A nanobody against the regulatory protein RecX

A phenylalanine at the end of a RecX helix marks this site, which mixes nonpolar side chains with lysines and glutamates. All structures and outcomes here are computed rather than measured, so every statement about binding is a prediction.

RecX sequence: MKITHIKQQKDKNRVNIYLDGKFGFGIDLENYVKLGLRVEQELTQEQIDEITKKAEFQKTFEKILHFAMVRPRAEKEYRDWMKRKKVAENLFEELLEKLKKFELLDDSKFATWWVEQRNNFRPKPVRVLKLELRNKGLDKNIIDDVFENTQVDEAKIAKDLLQKNQYKWNKYDTQIAKRKRIEYLGRKGFSWDVIKKAIEN

Starting nanobody: QLQLVESGGGLVQPGGSLRLSCEASGSIFRFYVMAWYRQAPGKQRELVAWILSDGRTGYADSVKGRFTISRDNAKNTVYLQMNSLRPEDTAIYYCAAFDLFGPSDSAHWGKGTPVTVSS

The predicted pose of the binder on its target:
Amino acid sequence: MKITHIKQQKDKNRVNIYLDGKFGFGIDLENYVKLGLRVEQELTQEQIDEITKKAEFQKTFEKILHFAMVRPRAEKEYRDWMKRKKVAENLFEELLEKLKKFELLDDSKFATWWVEQRNNFRPKPVRVLKLELRNKGLDKNIIDDVFENTQVDEAKIAKDLLQKNQYKWNKYDTQIAKRKRIEYLGRKGFSWDVIKKAIEN
Amino acid sequence: QLQLVESGGGLVQPGGSLRLSCEASGSIFRFYVMAWYRQAPGKQRELVAWILSDGRTGYADSVKGRFTISRDNAKNTVYLQMNSLRPEDTAIYYCAAFDLFGPSDSAHWGKGTPVTVSS
């Protein structure tokens, strides 16, 4: 098949390539220049398929960069994004490999970041954080490693929550207030050992 | 072989400005996605800004409106203009280049340039 003419799309960064007088494929200008495409060039079907895959990969990766820039992402989040955007499944593994090489995908680094953000802005018990990371699709070994290397002072978190919410129990006598504070921390996901420390001190 | 050399880092007061430069040596700069990353003390390296070969850009929310990435393909150079600097912008800043449809080992990194924002 021969390139017979090239027509610019409405998007000035893309062109349409015509093969034997009929529409062939759309491609971005960067791939168009890098691949040296020109009028009268002969292309096999295998070459056309490869060029089309590269053009689709480029278009998809530009969009995934915007997704990656919002915050660190887990691998499951990228896979869910690609499914939601109806990205061709034969691109998934190459896209994920590029994201790893560009340091935009590392589940261990994601887990560390997630725990830090929670500790700084929305402190939670370790059990709740582990559940959140499991829901993000992280492997158990990665989850366990992050908590071996990160200290979470659960007793302090529980005490601070009780102090911040003291107004909820001021109207009750001492024994009722104590029971309600224990129940509150239980609902927040603290273990009995942590609750006991927080109430005693 | 693409090599990246950053410059323009230094000590600056809060509210000040710096312009980082990253000069590339090698044969095919104009086809690369260029990016700036930073690594604060005790933190992970993070993507700050990127610029495509056609000039389209993206920014992390933490720097939007304060930082501007640009490129000069004739000089094989990418820039990061950093305005309204804050102490939390203190980091080593790294230039990176990525070829989206090249071989699988297509990421290149500079050695970094330190930026300190302090009174």
């Amino acid at each position: 098949m021969k390139i017979t003419h090239i027509k610019q799309q409405k998007d000035k960064n893309r062109v349409n390539i015509y093969l034997d007088g009929k529409f062939g494929f759309g491609i971005d200008l960067e791939n168009y220049v890098k691949l040296g495409l020109r009028v009268e060039q002969e292309l096999t079907q295998e070459q056309i398929d490869e060029i089309t895959k590269k053009a689709e990969f480029q278009k998809t990766f530009e969009k995934i960069l915007h997704f990656a820039m919002v915050r660190p992402r887990a691998e499951k989040e990228y896979r869910d994004w690609m499914k939601r955007k109806k990205v061709a499944e034969n691109l998934f593994e190459e896209l994920l490999e590029k994201l790893k090489k560009f340091e935009l995908l590392d589940d261990s680094k994601f887990a560390t970041w997630w725990v830090e953000q929670r500790n700084n802005f929305r402190p939670k018990p370790v059990r709740v954080l582990k559940l959140e990371l499991r829901n993000k699709g992280l492997d158990k070994n990665i989850i366990d490693d992050v908590f071996e290397n990160t200290q979470v002072d659960e007793a302090k978190i529980a005490k601070d929550l009780l102090q911040k919410n003291q107004y909820k129990w001021n109207k009750y006598d001492t024994q009722i207030a104590k029971r309600k504070r224990i129940e509150y921390l239980g609902r927040k996901g603290f273990s009995w050992d942590v609750i006991k420390k927080a109430i005693e001190n | 072989q693409l090599q990246l050399v950053e410059s323009g880092g230094g000590l600056v007061q809060p509210g000040g400005s710096l312009r980082l430069s990253c000069e590339a040596s090698g044969s095919i700069f104009r086809f690369y996605v260029m990016a700036w990353y930073r690594q604060a003390p005790g933190k992970q390296r993070e993507l700050v800004a990127w610029i495509l070969s056609d000039g389209r850009t993206g920014y992390a929310d933490s720097v939007k409106g304060r930082f501007t990435i640009s490129r000069d393909n004739a000089k094989n150079t990418v820039y990061l203009q950093m305005n309204s600097l804050r102490p939390e912008d203190t980091a080593i800043y790294y230039c990176a280049a990525f070829d989206l449809f090249g071989p699988s080992d297509s990421a290149h990194w500079g050695k970094g340039t330190p930026v300190t924002v302090s009174s």

That phenylalanine, RecX Phe102, initially lies against the nanobody's Phe98, while the framework and all three binding loops (CDR1 to CDR3) meet the surrounding surface. Each step changes the reference, meaning the best nanobody so far.

1. Tryptophan in place of Gly102, in CDR3, is expected to help. The glycine backbone hydrogen-bonds to RecX Lys98, whereas the indole rests against RecX Lys34 and Leu35. Neighboring binder Phe101 also gains RecX Ile27, Leu35 and Ala55, so added nonpolar burial probably outweighs the loop's lost backbone bonds. This design becomes the reference.

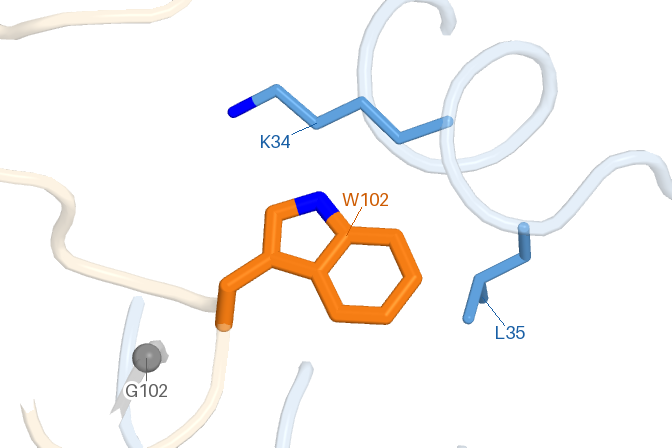
Tryptophan (new, orange) in place of Gly102 (old, gray), with RecX Lys34 and Leu35 in blue. These views use one predicted model apiece and draw its polar contacts as dashes; some don't hold up in repeat predictions, and the text doesn't count them.

2. Aspartate in place of Phe98, in CDR3, brings a large predicted loss. The ring that met RecX Phe102 is gone, but the complex cannot be modelled reliably, leaving the cause uncertain. The reference stands.

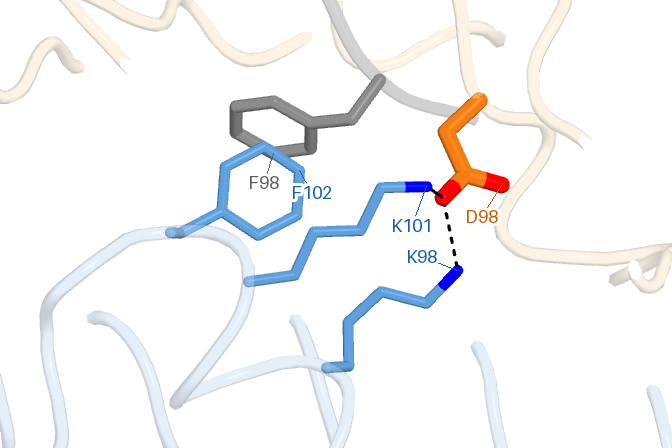
Aspartate in place of Phe98, with RecX Lys98, Lys101 and Phe102.

3. With asparagine in place of Tyr32, in CDR1, predicted affinity increases. Tyrosine has no lasting partner, while the smaller amide hydrogen-bonds to RecX Gln58. That bond and new packing by binder Val33 and Leu100 may compensate for a lost salt bridge between binder Asp99 and RecX Lys34. The change is kept.

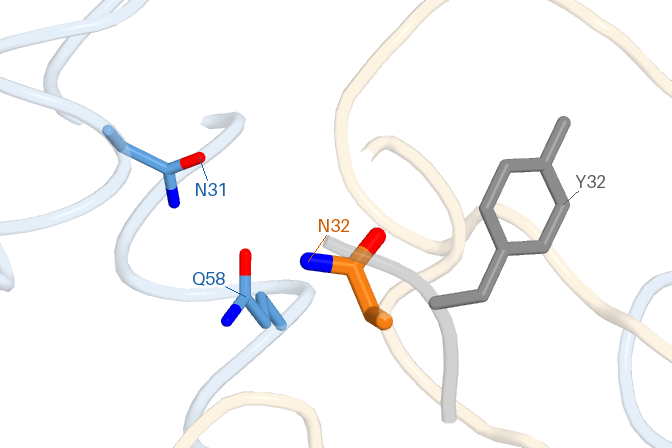
Asparagine in place of Tyr32, with RecX Asn31 and Gln58.

4. Asparagine in place of Phe98 is computed to be strongly unfavorable and is dropped. A small neutral amide plausibly offers little in exchange for the ring's contact with RecX Phe102, though no dependable binding arrangement emerges to confirm this.

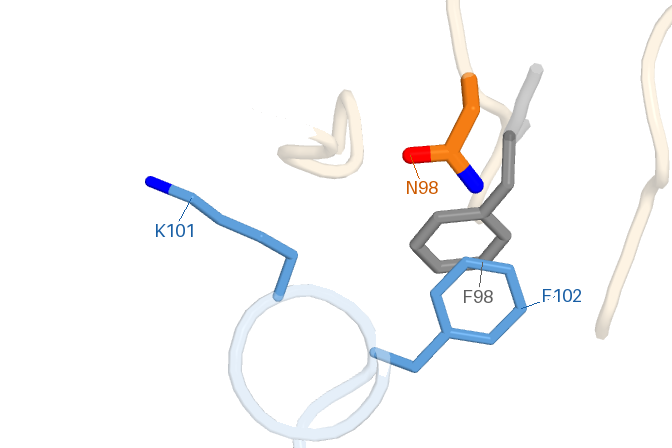
Asparagine in place of Phe98, overlaid on the earlier design's pose, with RecX Lys101 and Phe102.

5. Glutamine in place of Phe98 is expected to hurt greatly. The longer amide appears no better as a substitute against RecX Phe102, and the nanobody's placement is again uncertain. Phenylalanine stays.

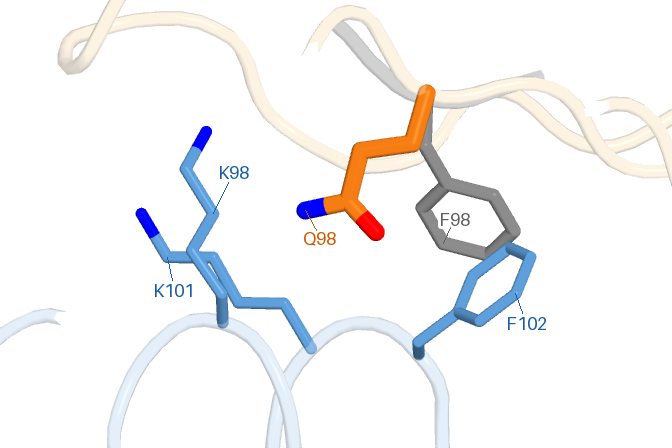
Glutamine in place of Phe98, with RecX Lys98, Lys101 and Phe102.

6. With proline in place of Asn32, the modelled interaction gets much weaker. The hydrogen bond to RecX Gln58 disappears, as do a framework bond to RecX Lys109 and binder Phe101's contact with RecX Ala55. Proline cannot donate a hydrogen bond, and its rigid ring may distort CDR1. Asparagine is retained.

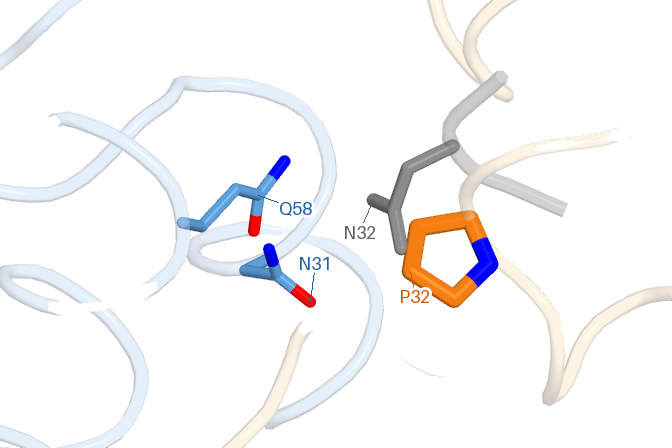
Proline in place of Asn32, with RecX Asn31 and Gln58.

7. Serine in place of Asp105, in CDR3, leaves predicted affinity about level and is not adopted. Either residue only grazes RecX Lys98 and Lys101, suggesting that a charge so loosely engaged contributes little.

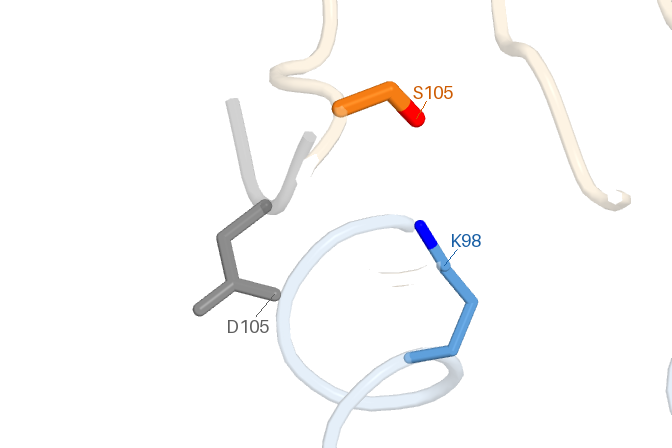
Serine in place of Asp105, with RecX Lys98.

8. Isoleucine in place of Trp50, in CDR2, is computed to be roughly neutral. It keeps RecX Leu65 and Met69 covered but gives up His66. Binder Asn32 loses its bond, while binder Phe31 gains RecX Leu29, Glu30 and Val33. An aliphatic side chain seems adequate, perhaps aided by that new packing. The reference is unchanged.

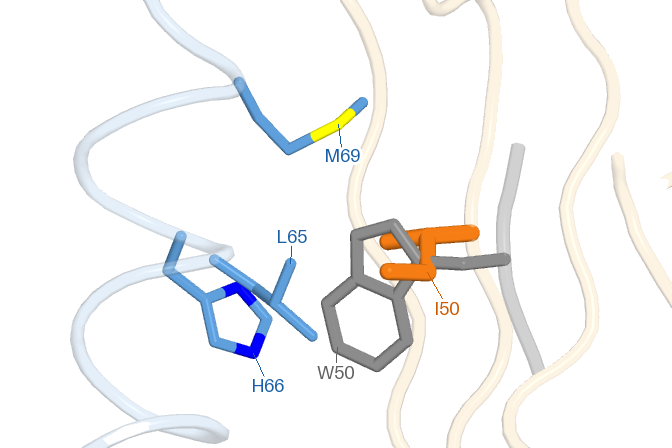
Isoleucine in place of Trp50, with RecX Leu65, His66 and Met69.

9. Tryptophan in place of Leu100, in CDR3, produces a large predicted loss. It retains leucine's RecX partners, Gln58, Phe61, Lys98 and Phe102, and adds Glu62 and Leu65. However, binder Val33 loses RecX Leu65, and binder Phe101 leaves RecX Leu35 and Ala55. The bulky ring probably displaces well-seated neighbors, and leucine stays.

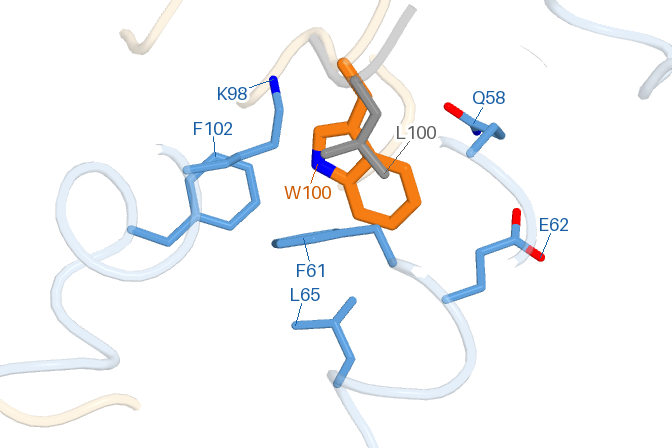
Tryptophan in place of Leu100, with RecX Gln58, Phe61, Glu62, Leu65, Lys98 and Phe102.

10. With lysine in place of Phe29, in CDR1, predicted affinity decreases. The ring lies against RecX Glu30, which lysine hardly reaches despite its opposite charge. Lost packing here and in CDR3 may outweigh the restored salt bridge from binder Asp99 to RecX Lys34. The change is discarded.

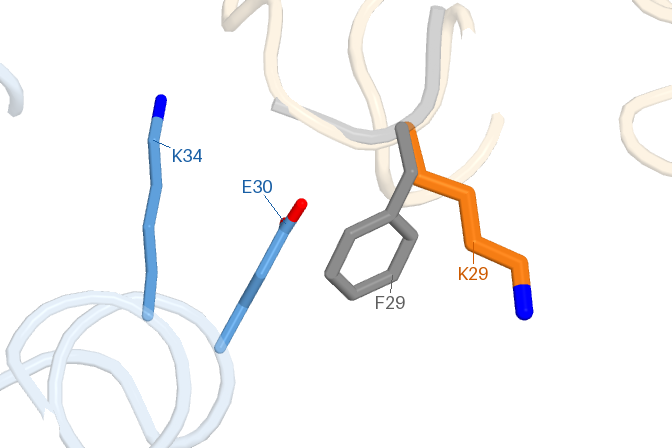
Lysine in place of Phe29, with RecX Glu30 and Lys34.

11. Aspartate in place of Phe98, now in a reference carrying Asn32, gives a predicted gain. It still touches RecX Phe102 and adds a salt bridge to RecX Lys98. Binder Trp109 also settles against RecX Phe102, although binder Asn32 releases RecX Gln58. Charge plausibly distinguishes aspartate from the neutral amides of steps 4 and 5. Only Asn32 separates this design from that of step 2, a dependence the contacts do not explain. This becomes the reference.

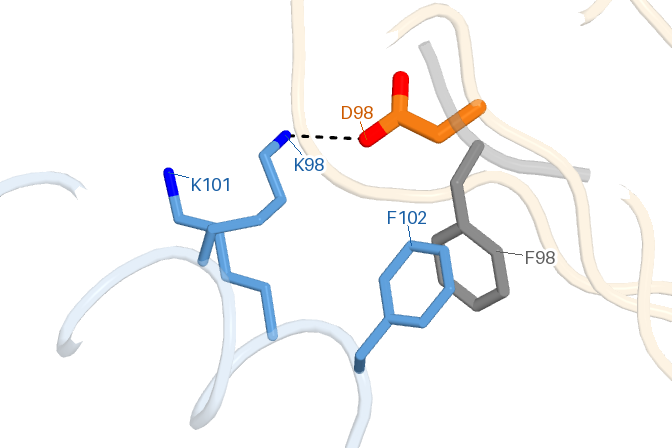
Aspartate in place of Phe98, with RecX Lys98, Lys101 and Phe102.

12. Aspartate in place of Arg56, in CDR2, is expected to hurt severely. Arginine pairs with RecX Glu62, which a carboxylate would likely repel. The nanobody instead docks differently, with its Asp56 bridging to RecX Lys124. Arginine is retained.

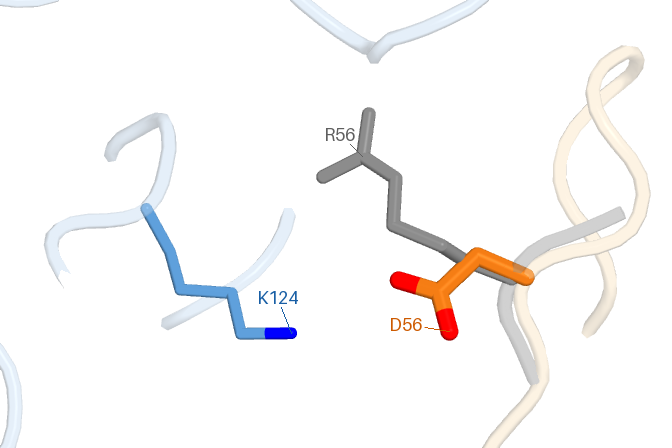
Aspartate in place of Arg56, with RecX Lys124 and the old binder overlaid on the new pose.

13. Asparagine in place of Gly58, in CDR2, makes the modelled interaction much weaker and is dropped. Glycine only brushes RecX Met69, whereas asparagine hydrogen-bonds to the backbone of RecX Phe102 in a shifted complex. Binder Tyr37 loses its own bond to that backbone, and binder Arg45 its salt bridge to RecX Glu103, apparently a poor exchange.

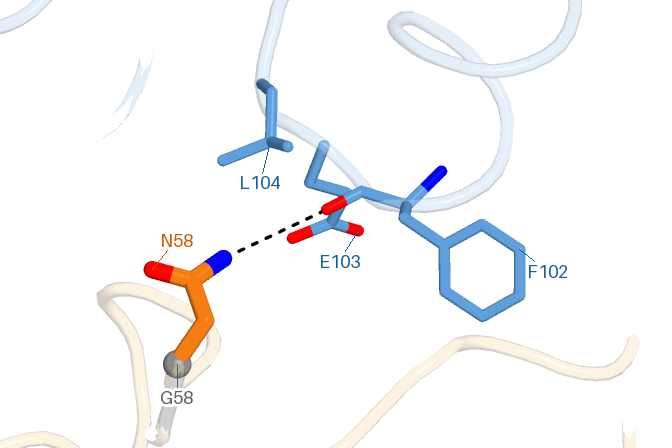
Asparagine in place of Gly58, with RecX Phe102, Glu103 and Leu104 and the old binder overlaid on the new pose.

14. Isoleucine in place of Tyr59, in CDR2, makes essentially no predicted difference. Both residues merely skim RecX Met69, so the position seems peripheral. The reference keeps tyrosine.

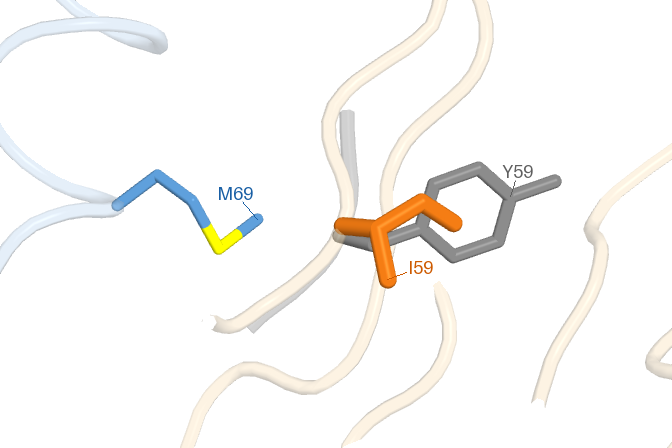
Isoleucine in place of Tyr59, with RecX Met69.

15. With arginine in place of Leu52, in CDR2, predicted affinity decreases sharply. Leucine rests on RecX Glu62, and arginine adds salt bridges to it and to RecX Asp28. Yet binder Trp102 loses a hydrogen bond to RecX Asn31, and binder Ala107 and Trp109 leave RecX Phe102. These losses probably outweigh the ion pairs, and leucine remains.

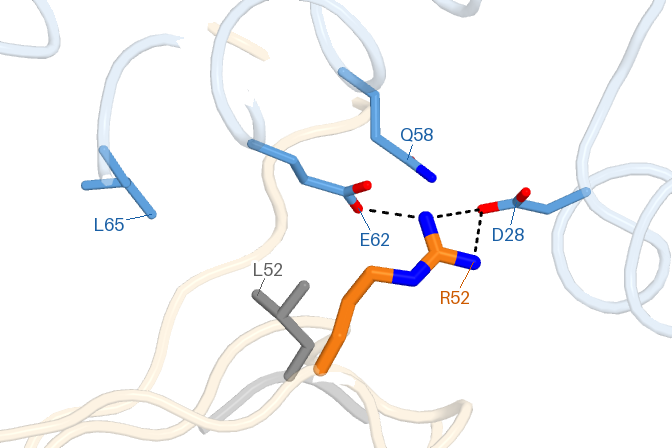
Arginine in place of Leu52, with RecX Asp28, Gln58, Glu62 and Leu65.

16. Leucine in place of Gly58 is computed to be unfavorable. It reaches RecX Leu65, His66 and Met69, but binder Trp50 loses the latter two. Like asparagine here, it takes over another residue's partners, which suggests there is little spare room. Glycine stays.

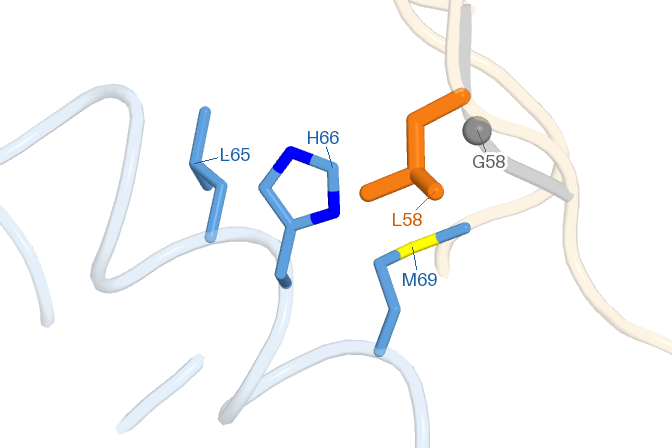
Leucine in place of Gly58, with RecX Leu65, His66 and Met69.

17. Valine in place of Trp50 brings a large predicted loss and is not kept. It holds RecX Met69 but loses Leu65 and His66. The longer isoleucine retains RecX Leu65 at no evident cost, so valine may be too short, although the two changes start from different references.

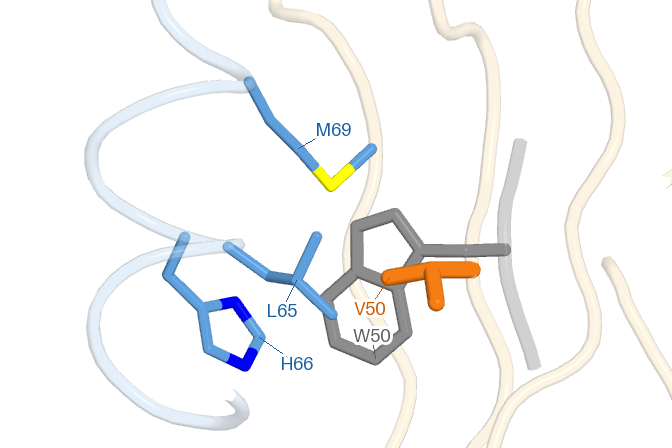
Valine in place of Trp50, with RecX Leu65, His66 and Met69.

The best design comes from step 11. It combines Asn32, Asp98 and Trp102, with a confidently modelled interface and a large predicted gain over the start.

Final nanobody: QLQLVESGGGLVQPGGSLRLSCEASGSIFRFNVMAWYRQAPGKQRELVAWILSDGRTGYADSVKGRFTISRDNAKNTVYLQMNSLRPEDTAIYYCAADDLFWPSDSAHWGKGTPVTVSS

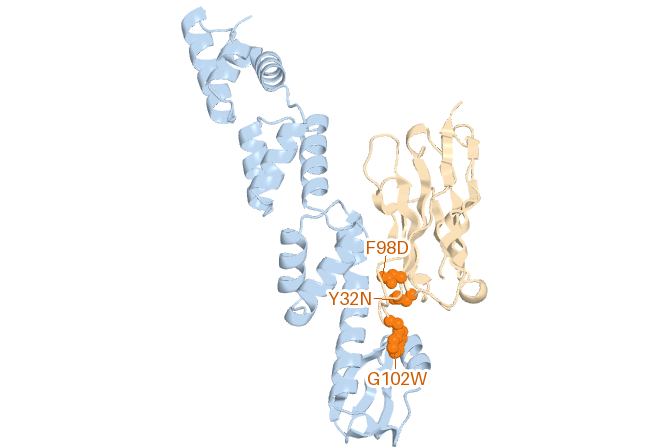
The final complex, with RecX pale blue, the nanobody pale orange and the changed side chains as orange spheres.

The predictions favor a CDR3 that lays nonpolar side chains along the RecX helices: leucine at 100 against RecX Phe61, and aromatic rings at 101 and 102 around RecX Leu35. They favor aspartate at 98, paired with RecX Lys98, when position 32 is asparagine, which in the final model bonds to RecX Glu62. In CDR2 they prefer a positive charge at 56 facing that glutamate, leucine at 52, glycine at 58, and a hydrophobic residue at 50 long enough to cover RecX Leu65 and Met69. Framework Tyr37, Arg45 and Trp109 complete the interface around RecX Phe102 and Glu103.

They disfavor lysine at binder position 29, proline at 32, valine at 50, arginine at 52, an acid at 56, neutral amides at 98 and added bulk at 58 or 100. On this surface, even a well-matched new contact can be expected to hurt if it unseats the residues already carrying the interface.